Design review of an antibody Fv against an Acidobacteriaceae bacterium ATPase

The target is an ATPase from Acidobacteriaceae bacterium, possibly a single domain of it: MARGWESKAVESQIEAAENRASRAQKVRATAEEINFERERESLELSRTRVLQDIKSARNARYRDLLNRSLQFLDEKLKALNEKR

The starting Fv, numbered sequentially along each chain: VH: EVKLHQSGAELVNPGASVKISCKAPGYTFTNNLMEWVKQRPGHGLEWIGEIDIKSGDTNYNEKFKDKATFTADTSSNTAYMQLSSLTSDDSAVYYCAKEYFAYWGQGTTVTVSS VL: DIELTQSPSSMYASLGERVTITCKASQDIKDALNWFQQKPGKSPKTLIYHSNIRLDGVPSRFSGSGSGQDYSLIISSLEFEDMGIYYCLQVLQLPVTFGGGTKLELK

Predicted structure:
Amino acid sequence: MARGWESKAVESQIEAAENRASRAQKVRATAEEINFERERESLELSRTRVLQDIKSARNARYRDLLNRSLQFLDEKLKALNEKR
Amino acid sequence: EVKLHQSGAELVNPGASVKISCKAPGYTFTNNLMEWVKQRPGHGLEWIGEIDIKSGDTNYNEKFKDKATFTADTSSNTAYMQLSSLTSDDSAVYYCAKEYFAYWGQGTTVTVSS
Amino acid sequence: DIELTQSPSSMYASLGERVTITCKASQDIKDALNWFQQKPGKSPKTLIYHSNIRLDGVPSRFSGSGSGQDYSLIISSLEFEDMGIYYCLQVLQLPVTFGGGTKLELK
């Protein structure tokens, strides 16, 4: 439990930082590529917040809602990656 | 796409009972809860309660505990709500919902004749 | 019971305008708040789950924000099809409770 939660939280924060750096390095990008990176970064940040909230949640109903939220975010990230 | 299918509109006499169904697809949900909601003009939306379709466990809004009875058929993934002792105050559109209201049924209009 | 107060109860807005609708909870609901749209004669359509997660098929002009007791639904640039009534609801604590709605009409 703690290993999985801590590993996912750290991994997500690293991914968010990498995405911001990638956008800063772009010399030229199409409007579509810029919008893709913005959406991806937004979803990754939301995912990181949800993972942190799962770690601290004590209410079973709230934890179940958070797990559903995580699944929605993962589905959106999967769908976004398949468009490229 | 997720689609919840409710039974059709009902026109019923005062004092009668009605049973509304809500069928969910069998494979797309992360939990077994089915929610029930009442909507009337001027009264907004009211949560009636919920049922776990697999276990049969229920939670009722105190306001509806003597009005609504939930049942479920696990094999058909269908939830039912029975409304008893109908009065004009029970005339409304009734909705089912899944995944903590991420998905809604199309609604069932119940009209209690005066 | 957790009360949800929506503001405004109704409004007129122009095409392309940024629209903000608010929902205030009587206590901290830990982002367990959804936003849904209902058009006349139609069933509800959930737009935002868990305060800020946009569901599939919802245009990117819709977003949600807020925390604790104070939440907002934002339409960045209003379109004709956005007319209808918008509701918030909280799912943290039973009984589930709903806001009173915000009717959005075009000028």

All structures and binding outcomes described here are computational predictions, not measurements.

Variant 1. Heavy-chain E99D/light-chain V91L is computed to be favorable relative to the starting design. In CDR-H3, aspartate is a methylene shorter than glutamate but keeps the packing and salt bridge with target R68. In CDR-L3, leucine lies against target L65 as valine does, and the backbone still hydrogen bonds to target R61. Elsewhere, light-chain K30 stops packing against target Y62, and light-chain H50 loses its hydrogen bond to target S69. These contacts do not explain the gain, and neither edit can be credited alone. Both carry forward in the new incumbent.

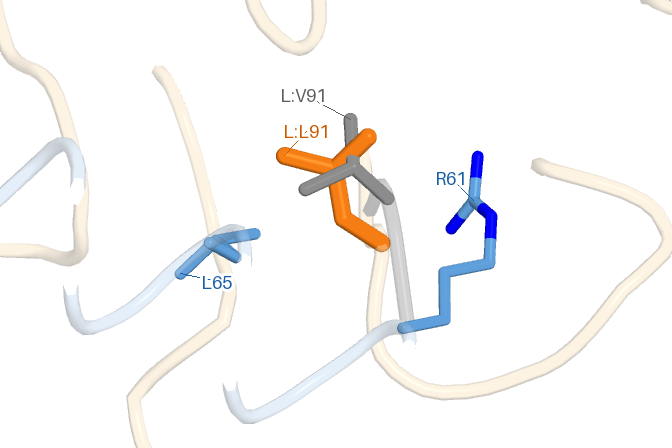
Light-chain V91L beside target R61 and L65, with the old side chain gray, the new one orange and target residues blue. Throughout, dashed lines are the polar contacts of just the one model drawn; the text goes by what most predictions agree on, which may be fewer bonds.

Variant 2. Heavy-chain D99T/light-chain Y49K is computed to be strongly unfavorable against the incumbent, and the Fv can no longer be placed reliably on the target. Threonine removes the charge that pairs with target R68. Lysine replaces a framework ring lying across target R68, S69 and F72, and would bring positive charge near that arginine. Either edit could be responsible, and both are dropped.

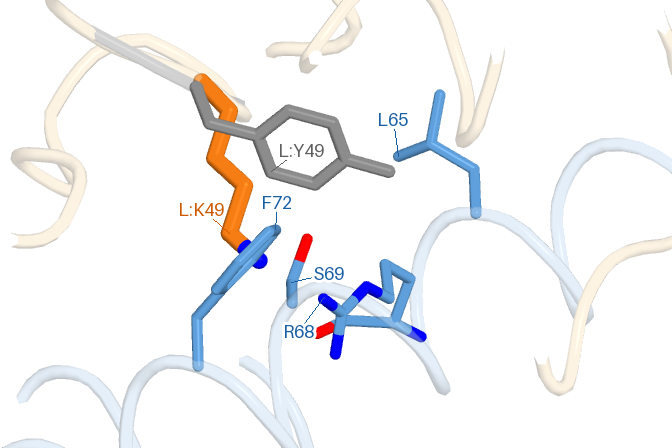
Light-chain Y49K, with the variant laid onto the earlier design's pose, near target L65, R68, S69 and F72.

Variant 3. On its own, light-chain L91A is computed to be favorable. Alanine gives up leucine's contact with target L65 but retains the backbone hydrogen bond to target R61. Around it, heavy-chain T30 reaches target Q71, light-chain Y49 hydrogen bonds to the backbone of target L65, and light-chain K30 trades its backbone hydrogen bond to target Y62 for packing. Light-chain A32 and H50 lose touch with target Y62 and L65, respectively. The smaller side chain may let neighboring residues settle better against the target helix. This variant becomes the incumbent, carrying heavy-chain D99 and light-chain A91.

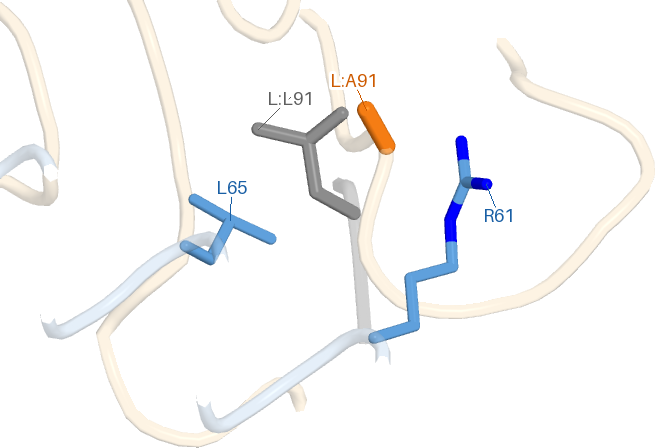
Light-chain L91A with target R61 and L65.

Variant 4. The pair heavy-chain F29Y/D99E is computed to be unfavorable. Position 29 in CDR-H1 makes no consistent target contact with either ring, and glutamate at 99 keeps the packing and salt bridge with target R68. Heavy-chain T28 adds a backbone hydrogen bond to target Q71, and light-chain I53 now meets target F72, so the contacts give no clear reason for the decline. A preference for the shorter acid would fit both this result and variant 1, but neither isolates it. The incumbent stays.

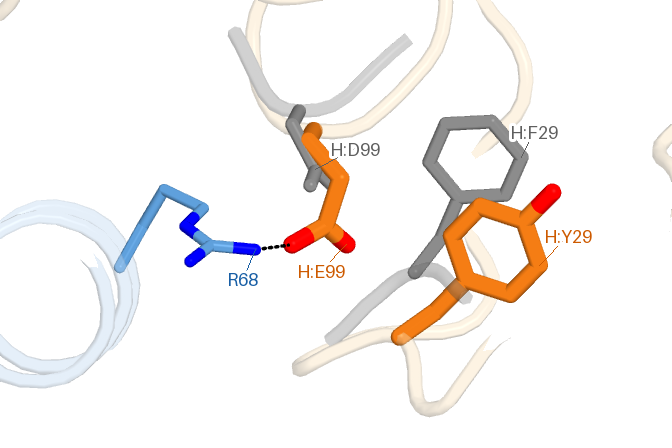
Heavy-chain F29Y/D99E, shown with target R68.

Variant 5. Heavy-chain D52N is computed to be roughly neutral. This CDR-H2 position has no lasting contact with the target as either aspartate or asparagine. Exchanging the acid for an amide of similar shape probably matters little because the charge has no target partner. The edit is not kept.

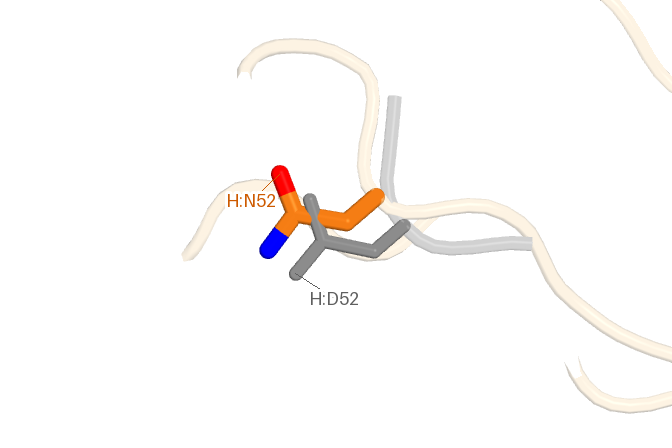
Heavy-chain D52N, with no target residue near enough to be drawn.

Variant 6. For heavy-chain Y100W/light-chain A91G, the computed effect is unfavorable. Tryptophan in CDR-H3 covers target R61, D64 and L65 just as tyrosine does, and glycine preserves the backbone hydrogen bond to target R61. Light-chain K30 regains its backbone hydrogen bond to target Y62, and light-chain H50 again touches target L65 and hydrogen bonds to target S69, while light-chain L92 loses target L65. The larger ring may fit less well, or glycine may loosen CDR-L3, but the effects cannot be separated. Neither edit carries forward.

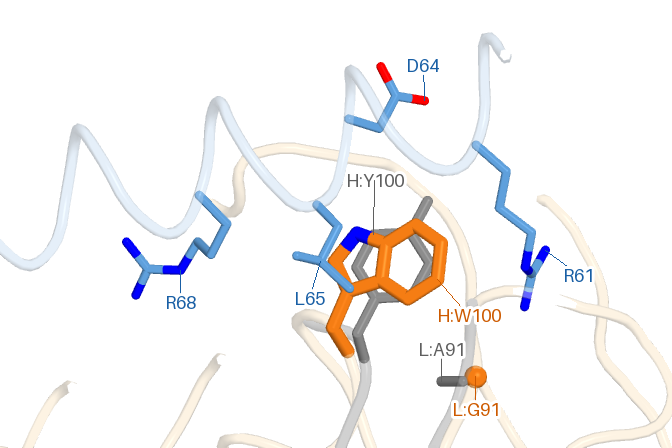
Heavy-chain Y100W/light-chain A91G among target R61, D64, L65 and R68.

Variant 7. Light-chain L94I is computed to make little difference. Leucine at this CDR-L3 position rests against target R61, whereas isoleucine, which branches closer to the backbone, only grazes it. Close packing here therefore seems to contribute little to predicted binding. The incumbent keeps its leucine.

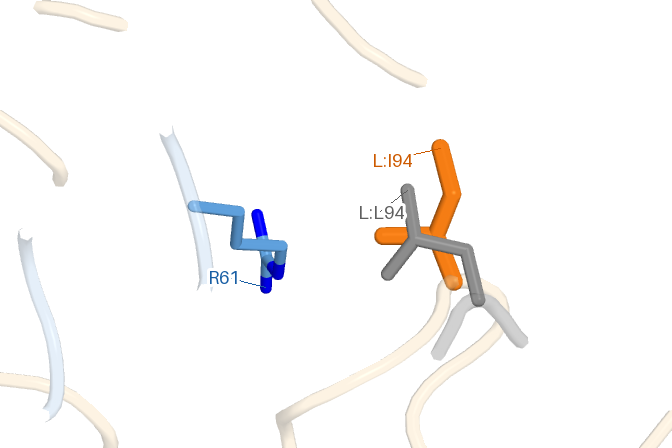
Light-chain L94I next to target R61.

Variant 8. Heavy-chain D99Y is computed to be highly unfavorable. The salt bridge and packing with target R68 disappear, and the Fv adopts a different pose in which the tyrosine merely brushes target T30. A bulky, neutral ring cannot supply aspartate's charge pairing, which suggests that the acid helps locate the Fv on its site. The incumbent is unchanged.

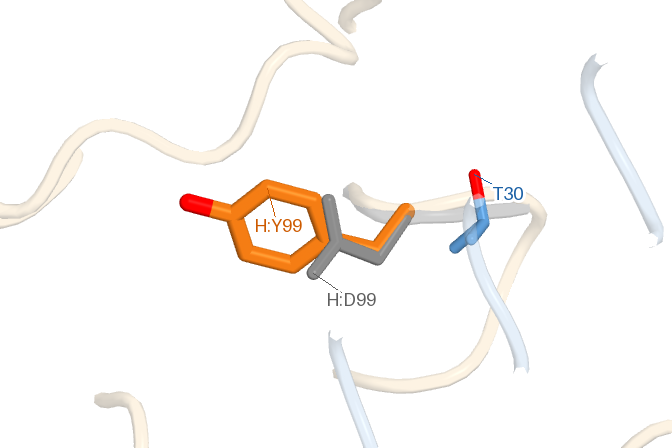
Heavy-chain D99Y near target T30, with the old binder laid onto the new pose.

Variant 9. With light-chain L55R, the outcome is computed to be strongly unfavorable. The incumbent's CDR-L2 leucine sits against the ring of target F72, while the variant has no dependable bound arrangement. Heavy-chain A102 and Y103 and light-chain Y49 also gather around that ring, so a long, charged side chain is probably hard to accommodate in such nonpolar surroundings. Leucine is retained.

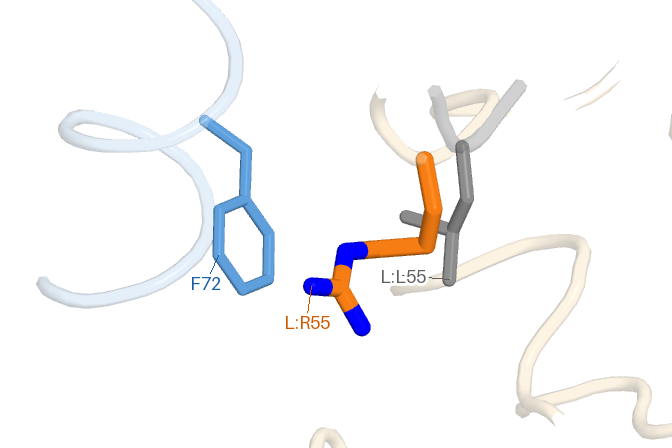
Light-chain L55R and target F72.

Variant 10. Light-chain Y49L is computed to be unfavorable by a wide margin. The framework tyrosine spans target R68, S69 and F72 and hydrogen bonds to the backbone of target L65, whereas leucine holds no persistent target contact. Hydrophobicity alone appears insufficient, and the position likely needs the reach, flat face or hydroxyl of tyrosine. That reading also fits the lysine in variant 2. The edit is discarded.

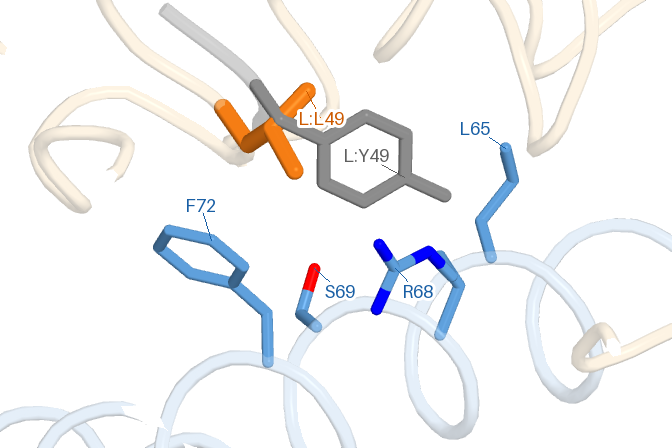
Light-chain Y49L with target L65, R68, S69 and F72.

Variant 11. The computed effect of heavy-chain D99L is very unfavorable. Position 99 no longer pairs with target R68, and the Fv binds in another modelled pose, with leucine against target T30 and I34. Leucine is much nearer to aspartate in size than tyrosine is, so lost charge is a more plausible common cause than bulk. The incumbent stands.

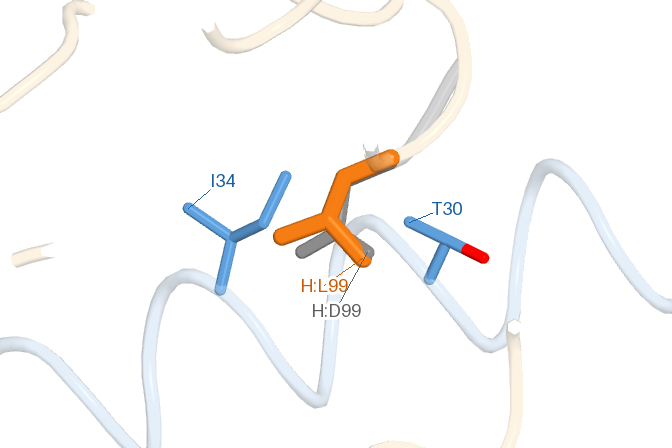
Heavy-chain D99L by target T30 and I34, with the old binder superimposed on the new pose.

Variant 12. Light-chain I53L is computed to be strongly unfavorable. Both isomers contact target S69 and L73 from CDR-L2, and the new feature is that light-chain D56 comes close to the likewise negative target E75. Moving the branch point may nudge the loop into some repulsion, although the contacts account poorly for so large a decline. Isoleucine remains in the incumbent.

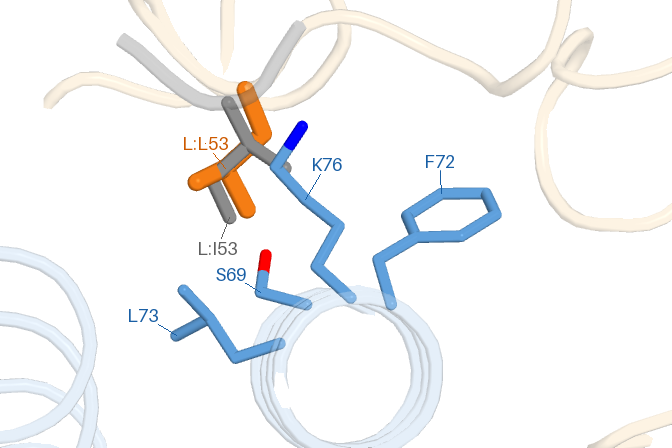
Light-chain I53L alongside target S69, F72, L73 and K76.

Variant 13. The edit light-chain L55F is computed to be highly unfavorable. Phenylalanine meets target F72 as leucine does, but heavy-chain T30 loses target Q71, and light-chain Y49 loses its hydrogen bond to the backbone of target L65. The larger, rigid ring may push neighboring contacts out of register. Taken with the arginine in variant 9, this suggests that the site needs leucine's size as well as its nonpolar character. The edit is left behind.

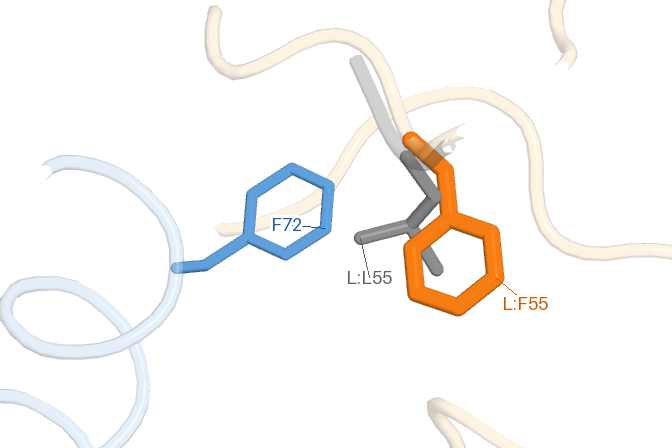
Light-chain L55F beside target F72.

Variant 14. Light-chain V96Y is computed to be far less favorable than the incumbent. Valine in CDR-L3 scarcely reaches target R61, and tyrosine packs against it. However, that arginine loses its salt bridge with heavy-chain E35 and its hydrogen bond with the backbone of light-chain A91, while light-chain L92 comes off target L65. A backbone hydrogen bond from light-chain K30 to target Y62 and contact between light-chain H50 and target L65 do not compensate. The ring probably crowds the arginine away from its polar partners, and valine stays.

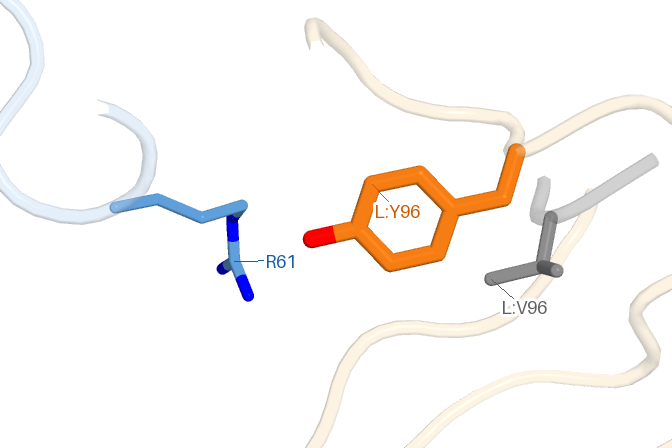
Light-chain V96Y with target R61.

Variant 15. For light-chain H50D, the result is computed to be strongly unfavorable. Histidine in CDR-L2 lies against target S69, but with aspartate the complex has no trustworthy pose. A carboxylate may be costly to bury near target L65 and L66, though without a reliable structure this is tentative. The incumbent keeps histidine.

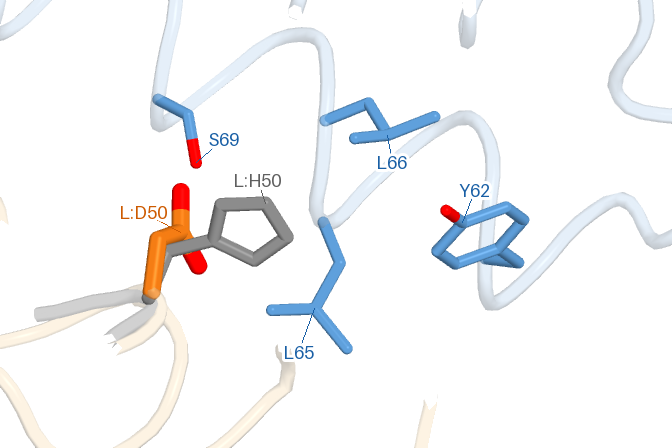
Light-chain H50D, with the variant overlaid on the earlier design's pose, near target Y62, L65, L66 and S69.

Variant 16. Light-chain I53V is computed to be very unfavorable. Valine keeps the contact with target L73 but no longer reaches target S69, while light-chain H50 picks up target L66. Valine preserves isoleucine's branching and the leucine of variant 12 preserves its volume, yet both fare badly, so the position may need the two properties together. The edit is not adopted.

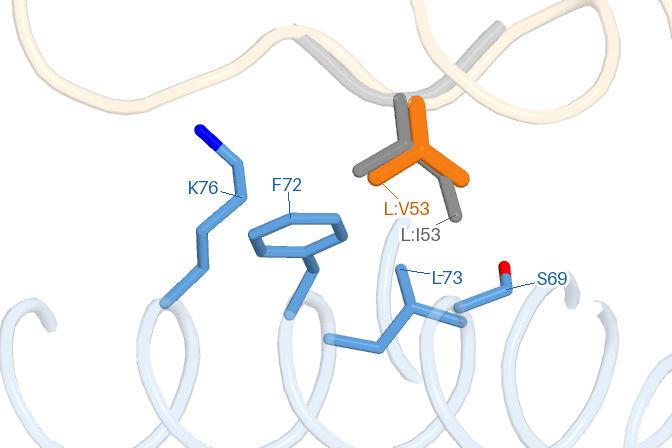
Light-chain I53V with target S69, F72, L73 and K76.

Variant 17. Heavy-chain D99P is computed to be strongly unfavorable. The packing and salt bridge with target R68 are lost, and the pose shifts so that proline touches target T30. The binder's own heavy-chain T30 also parts from target Q71. Proline may distort CDR-H3, but the missing negative charge is what it shares with threonine, tyrosine and leucine at this position. The incumbent holds.

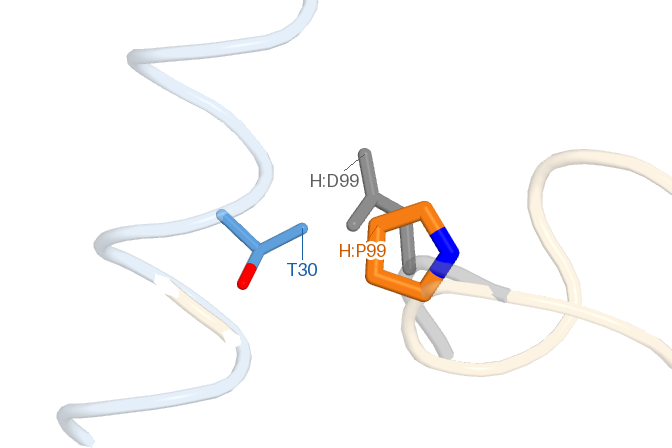
Heavy-chain D99P near target T30, with the old binder placed onto the new pose.

The best design overall is variant 3, which differs from the start by heavy-chain E99D/light-chain V91A. It is computed to be far more favorable than the starting Fv, and its interface is predicted with moderate confidence.

Its sequence is: VH: EVKLHQSGAELVNPGASVKISCKAPGYTFTNNLMEWVKQRPGHGLEWIGEIDIKSGDTNYNEKFKDKATFTADTSSNTAYMQLSSLTSDDSAVYYCAKDYFAYWGQGTTVTVSS VL: DIELTQSPSSMYASLGERVTITCKASQDIKDALNWFQQKPGKSPKTLIYHSNIRLDGVPSRFSGSGSGQDYSLIISSLEFEDMGIYYCLQALQLPVTFGGGTKLELK

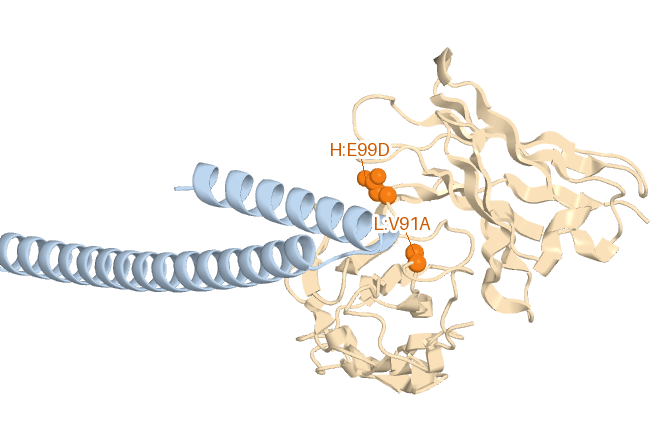
The whole final complex, with the target pale blue, the binder pale orange and the side chains of heavy-chain E99D/light-chain V91A as orange spheres.

The predictions favor a binder that meets the helical stretch from target R61 to K76 with acids for its arginines and closely fitted side chains for its nonpolar surface. The best-supported preference is an acid at heavy-chain 99, opposite target R68. Every variant with a neutral residue there changes or loses the pose. Aspartate may be better than glutamate, although that comparison always involves a second edit. Target R61 pairs with heavy-chain E35 and E50 and with the backbone of light-chain 91. Nearby, the predictions favor compact side chains: alanine over leucine at light-chain 91, and valine over tyrosine at light-chain 96. Glycine at light-chain 91 and tryptophan in place of heavy-chain Y100 are unfavorable together and untested apart.

Around target S69, F72 and L73, the predictions favor keeping light-chain Y49, H50, I53 and L55: a framework ring that can hydrogen bond, a histidine rather than an acid, and aliphatic side chains of the existing size and shape. Heavy-chain A102 and Y103 complete this patch but are untested. Heavy-chain 52 and light-chain 94 each tolerate a conservative edit without gain. Predicted binding is best served by avoiding the loss of the acid facing target R68, added bulk beside target R61, and new charges or even modest changes of shape against target S69, F72 and L73.